# Substitutions in a minibinder against a TPM domain-containing protein

The target was a TPM domain-containing protein from Neisseriaceae, and the sequence used may represent one domain of it.

Target sequence: MEQNKFKRLWQHWLHPRFRVERYLPTSDLQRISREIGLSEQNHCGQIRFVVESRYPSAEVLRGLDTRTRAWQWFGELGVWNTEMNSGVLVYISFADHAVEIVADRGIAAKVDDADWQHVCQTMREAFRQGAFVTGLENGLREVSGLLTEHLPRSEGCNGGDNELPDDVVLR

Starting minibinder, 66 residues: SEALRQKELAFYLRRREIVNRVLEILREILRRSKSEGVRRLTRQMISWSQLARQTIERWIRELRAE

Here is the predicted structure of the unmutated complex.
Amino acid sequence: MEQNKFKRLWQHWLHPRFRVERYLPTSDLQRISREIGLSEQNHCGQIRFVVESRYPSAEVLRGLDTRTRAWQWFGELGVWNTEMNSGVLVYISFADHAVEIVADRGIAAKVDDADWQHVCQTMREAFRQGAFVTGLENGLREVSGLLTEHLPRSEGCNGGDNELPDDVVLR
Amino acid sequence: SEALRQKELAFYLRRREIVNRVLEILREILRRSKSEGVRRLTRQMISWSQLARQTIERWIRELRAE
Repeated sequence: MEQNKFKRLWQHWLHPRFRVERYLPTSDLQRISREIGLSEQNHCGQIRFVVESRYPSAEVLRGLDTRTRAWQWFGELGVWNTEMNSGVLVYISFADHAVEIVADRGIAAKVDDADWQHVCQTMREAFRQGAFVTGLENGLREVSGLLTEHLPRSEGCNGGDNELPDDVVLR
Repeated sequence: SEALRQKELAFYLRRREIVNRVLEILREILRRSKSEGVRRLTRQMISWSQLARQTIERWIRELRAE
């Protein structure tokens, strides 16, 4: 059996949602949710944030990795369901100390993987310093910047207004 | 609120109790095992469990100081 799963089980077991809420107060998450909506006035993308505290122990033991989990959230939240295929999911796993960005086809074809990796790295650095709200704000700014560069609203959007909810999901 | 704090404290007090029981079991496995593979894995599991206990105890102290 992999030693990594036992360590990971402890990591997940110790991060209930209320622990995460101490670093990400509801008022800050609501403010970030409003900022997501405002940023979409500049681009044709749709941005969703998910902050997940932990997995159930069974999923940890099955070896569910953060990339696969981010794709599950992408599917569950309907991030794929935009007219321009321009949804972007920013996924944060507290227990695994991980950031994943999953971009739909319409924007993934235009943005280099290195740019997404840089966003993740910037967010992780802020998280390492305990600056979780700042990390989310930095991630939003950088993703919004990439979307504005490649899908600017000034050139017209094929979809309607705000196709996805803006609220930050905290689980 | 005070009710939320008491709920959080109860959560971590239960976790401390559980990790202490896990450590007892692991130390017994280590005492009885003659397999070096099992012994090495058990020592590592003890080490991770001790770190989890240290984290739990720190958070309990923080909650009580609020």

The site was a mostly helical stretch at the target's N-terminus, where Phe6, Trp10, Trp13, Leu14 and Phe18 offered hydrophobic surface beside the basic Lys7, Arg19 and Arg22. The binder met it with two helices. All structures and binding outcomes here were predicted by computation rather than measured. Each variant was compared with the template, the best design up to that point. Residues below belong to the binder unless marked as the target's.

## Glu8Val

Under the Glu8Val variant, interaction with the target was predicted to be essentially unaffected. Valine in the first helix kept glutamate's packing against target Phe18 and Arg22 but gave up the salt bridge to the latter. New contacts, including Leu4 with that arginine, may have compensated.

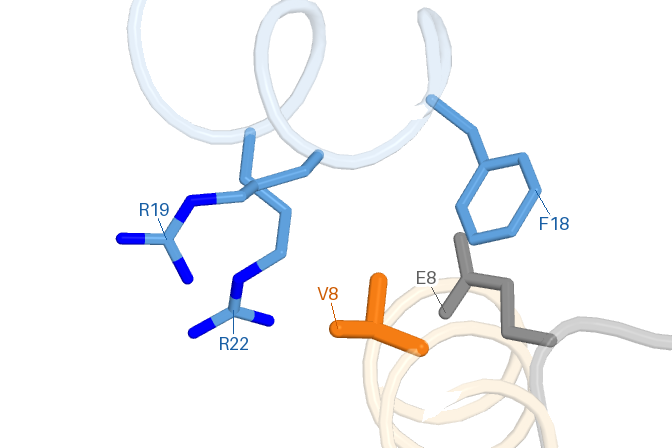
Glu8Val beside target Phe18, Arg19 and Arg22, with the old side chain gray, the new one orange and target residues blue. The close-ups each come from a single predicted structure, whose polar contacts are dashed; the text follows the consensus of the predictions, so the two can differ.

## Val19Ala

Val19Ala was expected to strengthen binding greatly, and this variant became the template. Both side chains rested against target Trp10 from the first helix, so the contacts did not explain the gain. Alanine may have left more room for the indole ring or stabilized the helix.

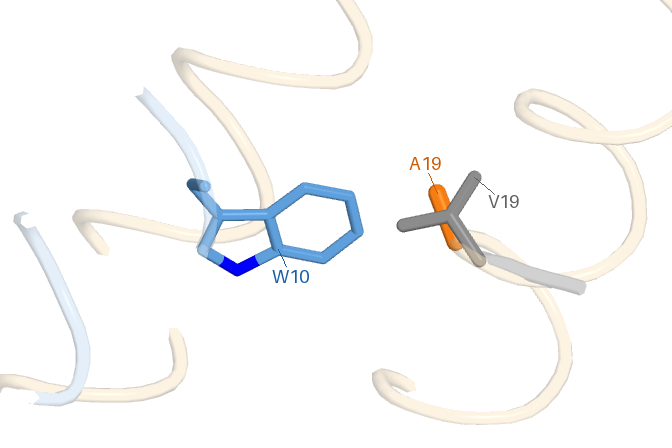
Val19Ala beside target Trp10.

## Arg15Pro + Ala52Gly + Leu63Ala

Arg15Pro + Ala52Gly + Leu63Ala was computed to be strongly unfavorable. Position 15 lost its hold on target Trp13 and Leu14, position 52 in the second helix now only grazed target Trp10, and position 63 lost a marginal contact with target Arg22. Proline and glycine both tend to destabilize helices, which may have compounded these losses.

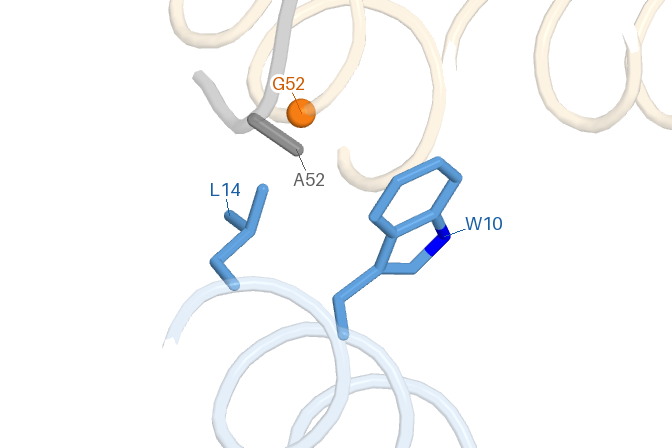
Ala52Gly beside target Trp10 and Leu14.

## Ser49Asn + Trp59Phe

With Ser49Asn + Trp59Phe, the modelled interaction was disfavored. Asparagine stayed against target Trp10 but lacked serine's hydrogen bond to it. Further along the second helix, the smaller phenylalanine retained target Arg19 while losing target Leu14 and His15. Either change could have contributed.

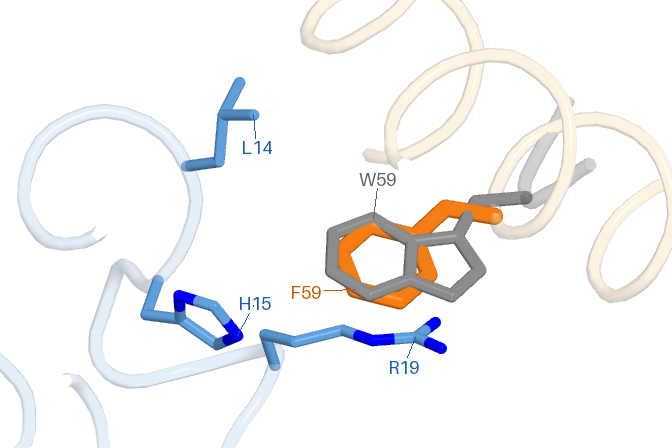
Trp59Phe with target Leu14, His15 and Arg19.

## Tyr12Asp

Tyr12Asp was expected to leave binding about unchanged. Tyrosine had leaned on target Leu14 and hydrogen-bonded to its backbone, whereas aspartate formed a salt bridge with target Arg19. The two arrangements were apparently of similar value, and the template kept tyrosine.

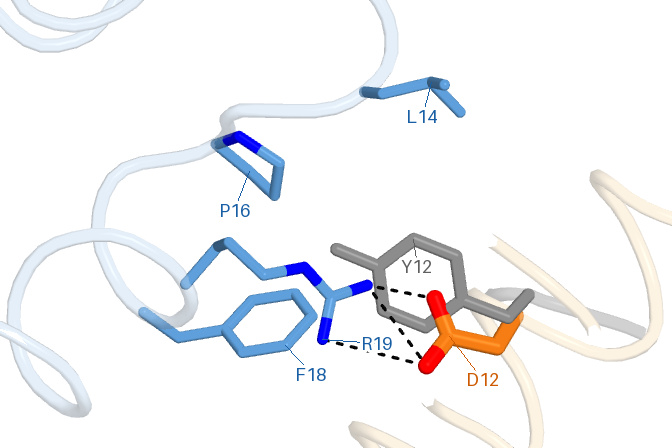
Tyr12Asp with target Leu14, Pro16, Phe18 and Arg19.

## Glu8Asp

The prediction for Glu8Asp was strongly unfavorable. Aspartate preserved the contact with target Phe18 and the salt bridge to target Arg22, but no longer packed against that arginine. Since valine had been tolerated, nonpolar contact may have mattered more here than charge.

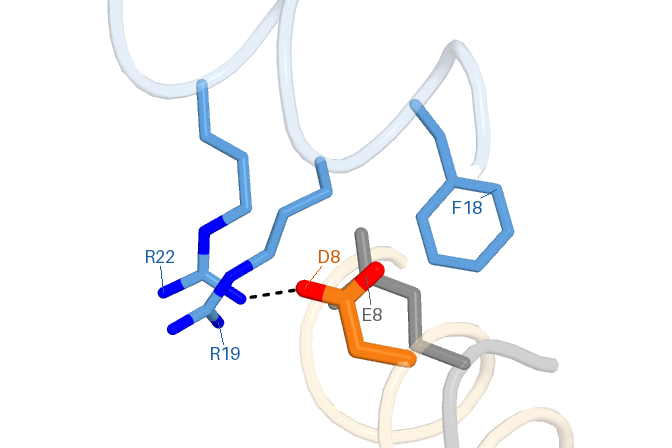
Glu8Asp beside target Phe18, Arg19 and Arg22.

## Trp48Gln

Under Trp48Gln, the computed interaction was largely unaffected. Glutamine lay against target Phe6 and Lys7 as tryptophan had, suggesting that this second-helix position did not need a large aromatic ring.

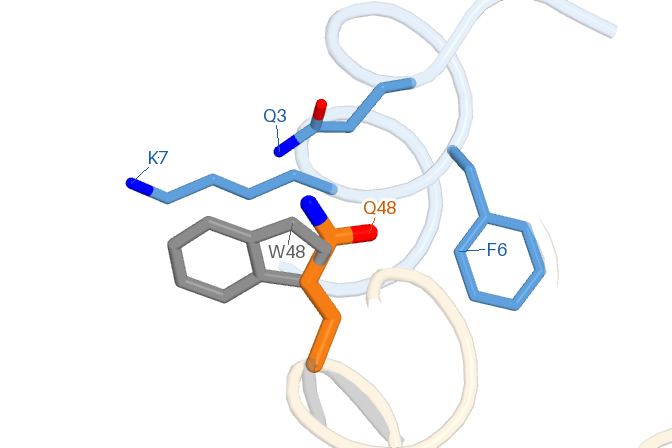
Trp48Gln with target Gln3, Phe6 and Lys7.

## Tyr12Phe + Ile18Lys

Tyr12Phe + Ile18Lys was predicted to weaken binding greatly. Without its hydroxyl, residue 12 lost the hydrogen bond to target Leu14 and rested on target Arg19, while lysine kept isoleucine's contact with target Trp13. Tyr12Asp had shed the same bond harmlessly, but gained a salt bridge. The penalty might therefore reflect an uncompensated loss, a positive charge beside hydrophobic surface, or both.

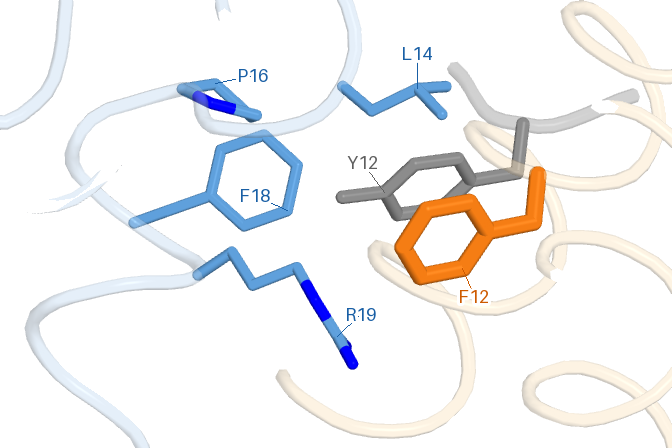
Tyr12Phe with target Leu14, Pro16, Phe18 and Arg19.

## Leu26Ser + Leu63Met

Leu26Ser + Leu63Met had no appreciable effect on modelled binding. The leucines had only brushed target Phe6 and Arg22, respectively, and neither replacement made a lasting contact, consistent with both positions being peripheral.

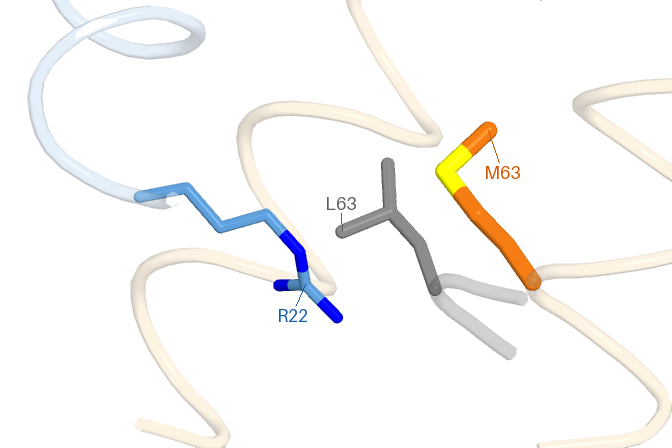
Leu63Met beside target Arg22.

## Phe11Ile

With Phe11Ile, interaction with the target was predicted to be disfavored. Phenylalanine had spanned target Pro16 and Phe18 from the first helix, but isoleucine reached only the latter. The broad ring probably covered this patch better, and new contacts elsewhere did not make up the difference.

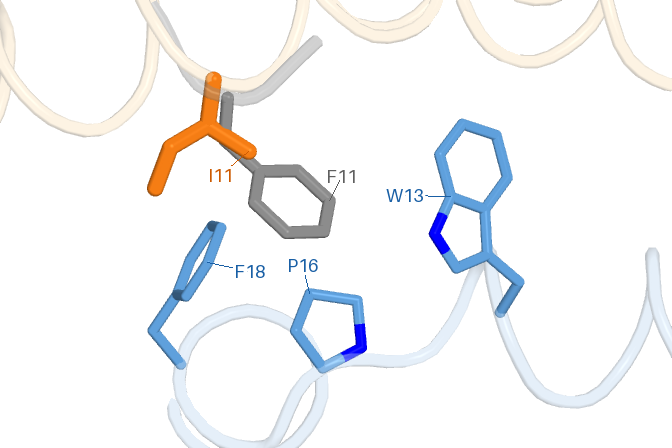
Phe11Ile with target Trp13, Pro16 and Phe18.

## Phe11Val + Ala52Leu

Phe11Val + Ala52Leu was expected to weaken binding severely. The binder could not be placed reliably, so its new contacts were unknown. Valine may have uncovered target Pro16 and Phe18, and leucine may have crowded target Trp10 where alanine had fitted.

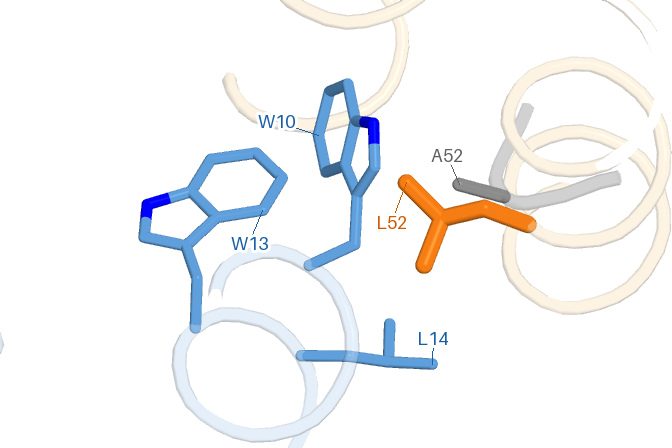
Ala52Leu with target Trp10, Trp13 and Leu14.

## Val22Met + Met45Leu

Val22Met + Met45Leu was computed to be unfavorable. Position 22 lost its faint contacts with target Phe6 and Trp10, while position 45 remained against target Phe6. Ser49 also lost both its packing and its hydrogen bond with target Trp10, suggesting a disturbed fit around that ring.

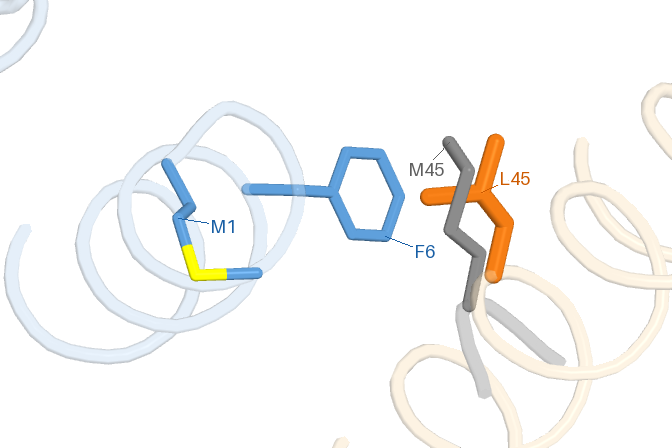
Met45Leu beside target Met1 and Phe6.

## Tyr12Asp + Arg15Ala + Trp48Ala

Under Tyr12Asp + Arg15Ala + Trp48Ala, the predicted interaction was favored, and all three substitutions entered the template. Asp12 again exchanged target Leu14 for a salt bridge with target Arg19. Ala15 kept target Trp13 but not Leu14, and Ala48 kept target Lys7 but not Phe6. Meanwhile, binder Lys7, Phe11 and Val22 gained packing against target Phe18, Leu14 and Trp10, respectively. Less bulk and less positive charge may have let the helices settle against this basic site, although no single substitution could be credited.

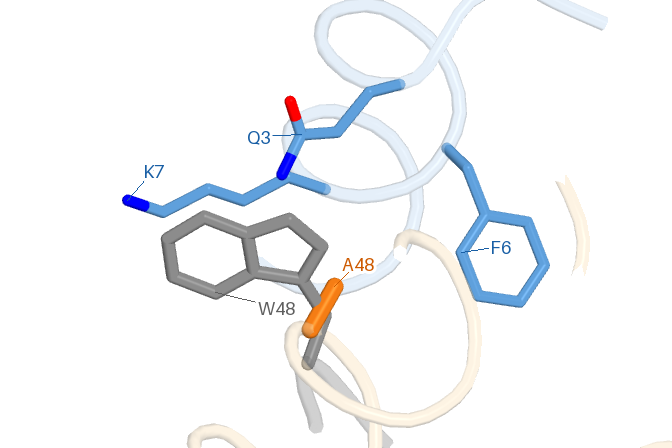
Trp48Ala with target Gln3, Phe6 and Lys7.

## Met45Leu + Ser49Thr + Trp59Phe

Met45Leu + Ser49Thr + Trp59Phe was expected to leave binding much the same. Leu45 still met target Phe6, Thr49 touched target Trp10 without the hydrogen bond, and Phe59 kept target Arg19 but lost target Leu14. New hydrogen bonds, from the Gln44 backbone to target Gln3 and from Glu62 to target Tyr23, may have offset the losses.

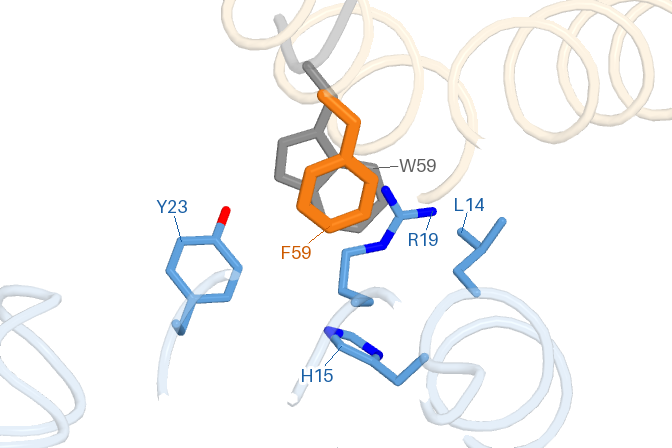
Trp59Phe with target Leu14, His15, Arg19 and Tyr23.

## Ala48Leu

Ala48Leu had essentially no effect on computed binding. Leucine added target Gln3 and Phe6 to alanine's contact with target Lys7. As with Trp48Gln, side-chain size here seemed to matter little.

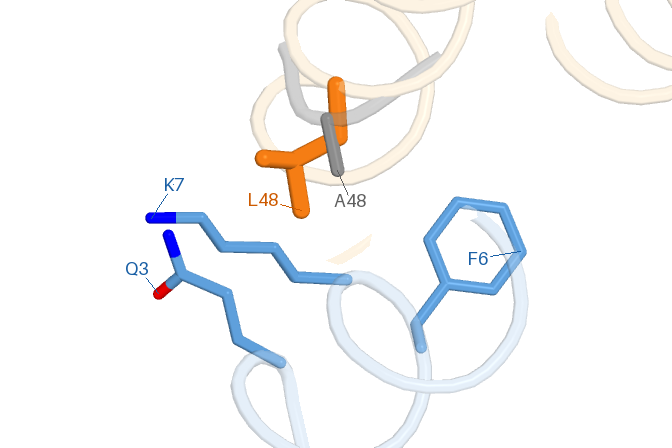
Ala48Leu with target Gln3, Phe6 and Lys7.

## Leu4Tyr + Ile56Met + Trp59Asp

With Leu4Tyr + Ile56Met + Trp59Asp, the modelled interaction was strongly disfavored. Tyr4 kept target Phe18, and Met56 reached target Trp10 as well as Leu14. Asp59, however, lost target Leu14 and scarcely reached target Arg19, while Ala15 and Ile18 parted from target Trp13. Removing the aromatic ring at 59 was a plausible cause, though it was not tested alone.

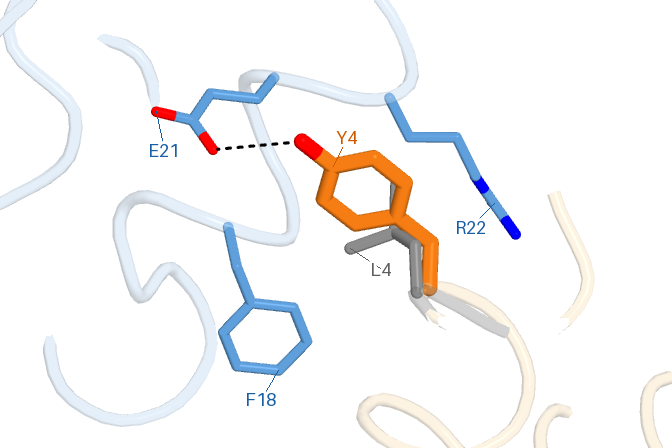
Leu4Tyr beside target Phe18, Glu21 and Arg22.

## Glu8Val + Leu51Asp

Glu8Val + Leu51Asp was predicted to strengthen binding, and both substitutions joined the template. Valine gave up the salt bridge to target Arg22 but packed against target Arg19 in addition to Phe18 and Arg22. Leu51 had only skimmed target Lys7, and aspartate made no stable contact, though its charge may have suited the basic surroundings. Because Glu8Val alone had been neutral in the starting design, the gain could have come from Asp51, the altered background or their combination.

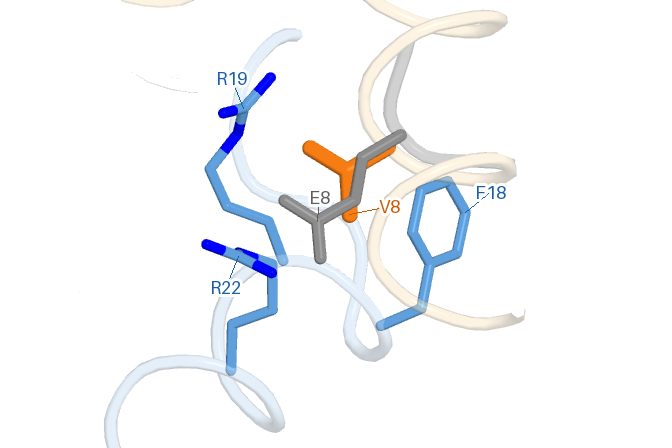
Glu8Val with target Phe18, Arg19 and Arg22.

## Phe11Pro + Ala52Met + Glu66Asn

The prediction for Phe11Pro + Ala52Met + Glu66Asn was strongly unfavorable. No dependable bound arrangement emerged, leaving the explanation conjectural. Proline removed the ring that had covered target Leu14, Pro16 and Phe18 and may have distorted the helix, methionine may have crowded target Trp10, and asparagine lacked the charge for the terminal salt bridge to target Arg22.

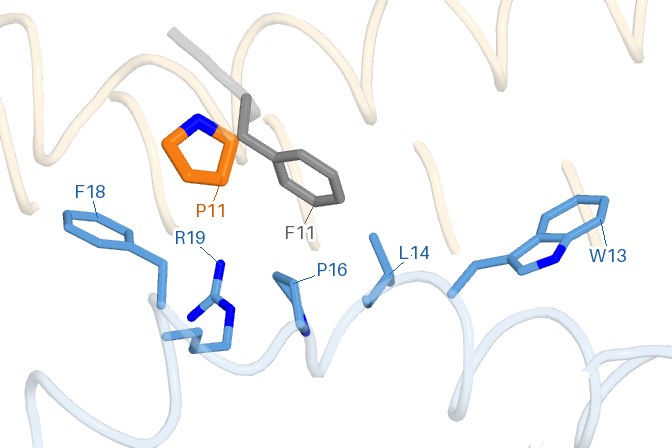
Phe11Pro with target Trp13, Leu14, Pro16, Phe18 and Arg19.

## Glu8Val + Tyr12Asp + Arg15Ala + Val19Ala + Trp48Ala + Leu51Asp

The best design carried these six substitutions. Its interface was modelled with confidence, and it was predicted to bind far better than the starting design.

Final sequence: SEALRQKVLAFDLRAREIANRVLEILREILRRSKSEGVRRLTRQMISASQDARQTIERWIRELRAE

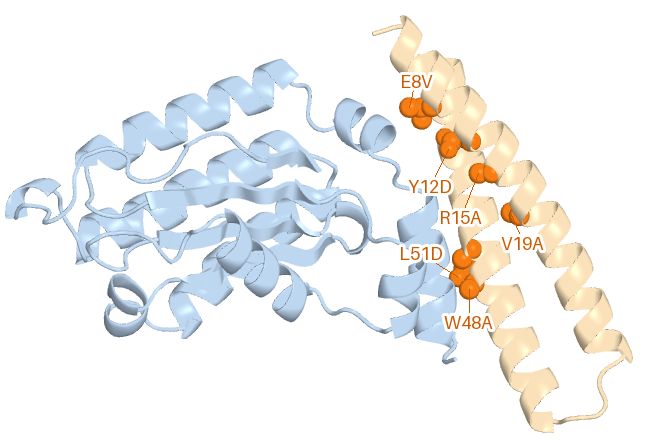
The whole final complex, with the target pale blue, the binder pale orange and side chains that differ from the start as orange spheres.

Overall, the predictions favored small residues facing target Trp10, namely alanine at 19 and 52, alongside Ser49, whose hydrogen bond appeared dispensable in one background. They favored aromatic rings further along the site: Phe11 over target Leu14, Pro16 and Phe18, and Trp59 over target Leu14, His15 and Arg19, supported by Ile56. The target's arginines were best met by packing from Val8 and salt bridges from Asp12 and Glu66. Positions 26, 48 and 63 tolerated change.

The predictions argued against aspartate at 8 and against replacing the ring at 11. On the less direct evidence of combined substitutions, they also disfavored proline in the first helix, glycine or bulky residues at 52, methionine at 22, lysine at 18 and aspartate at 59.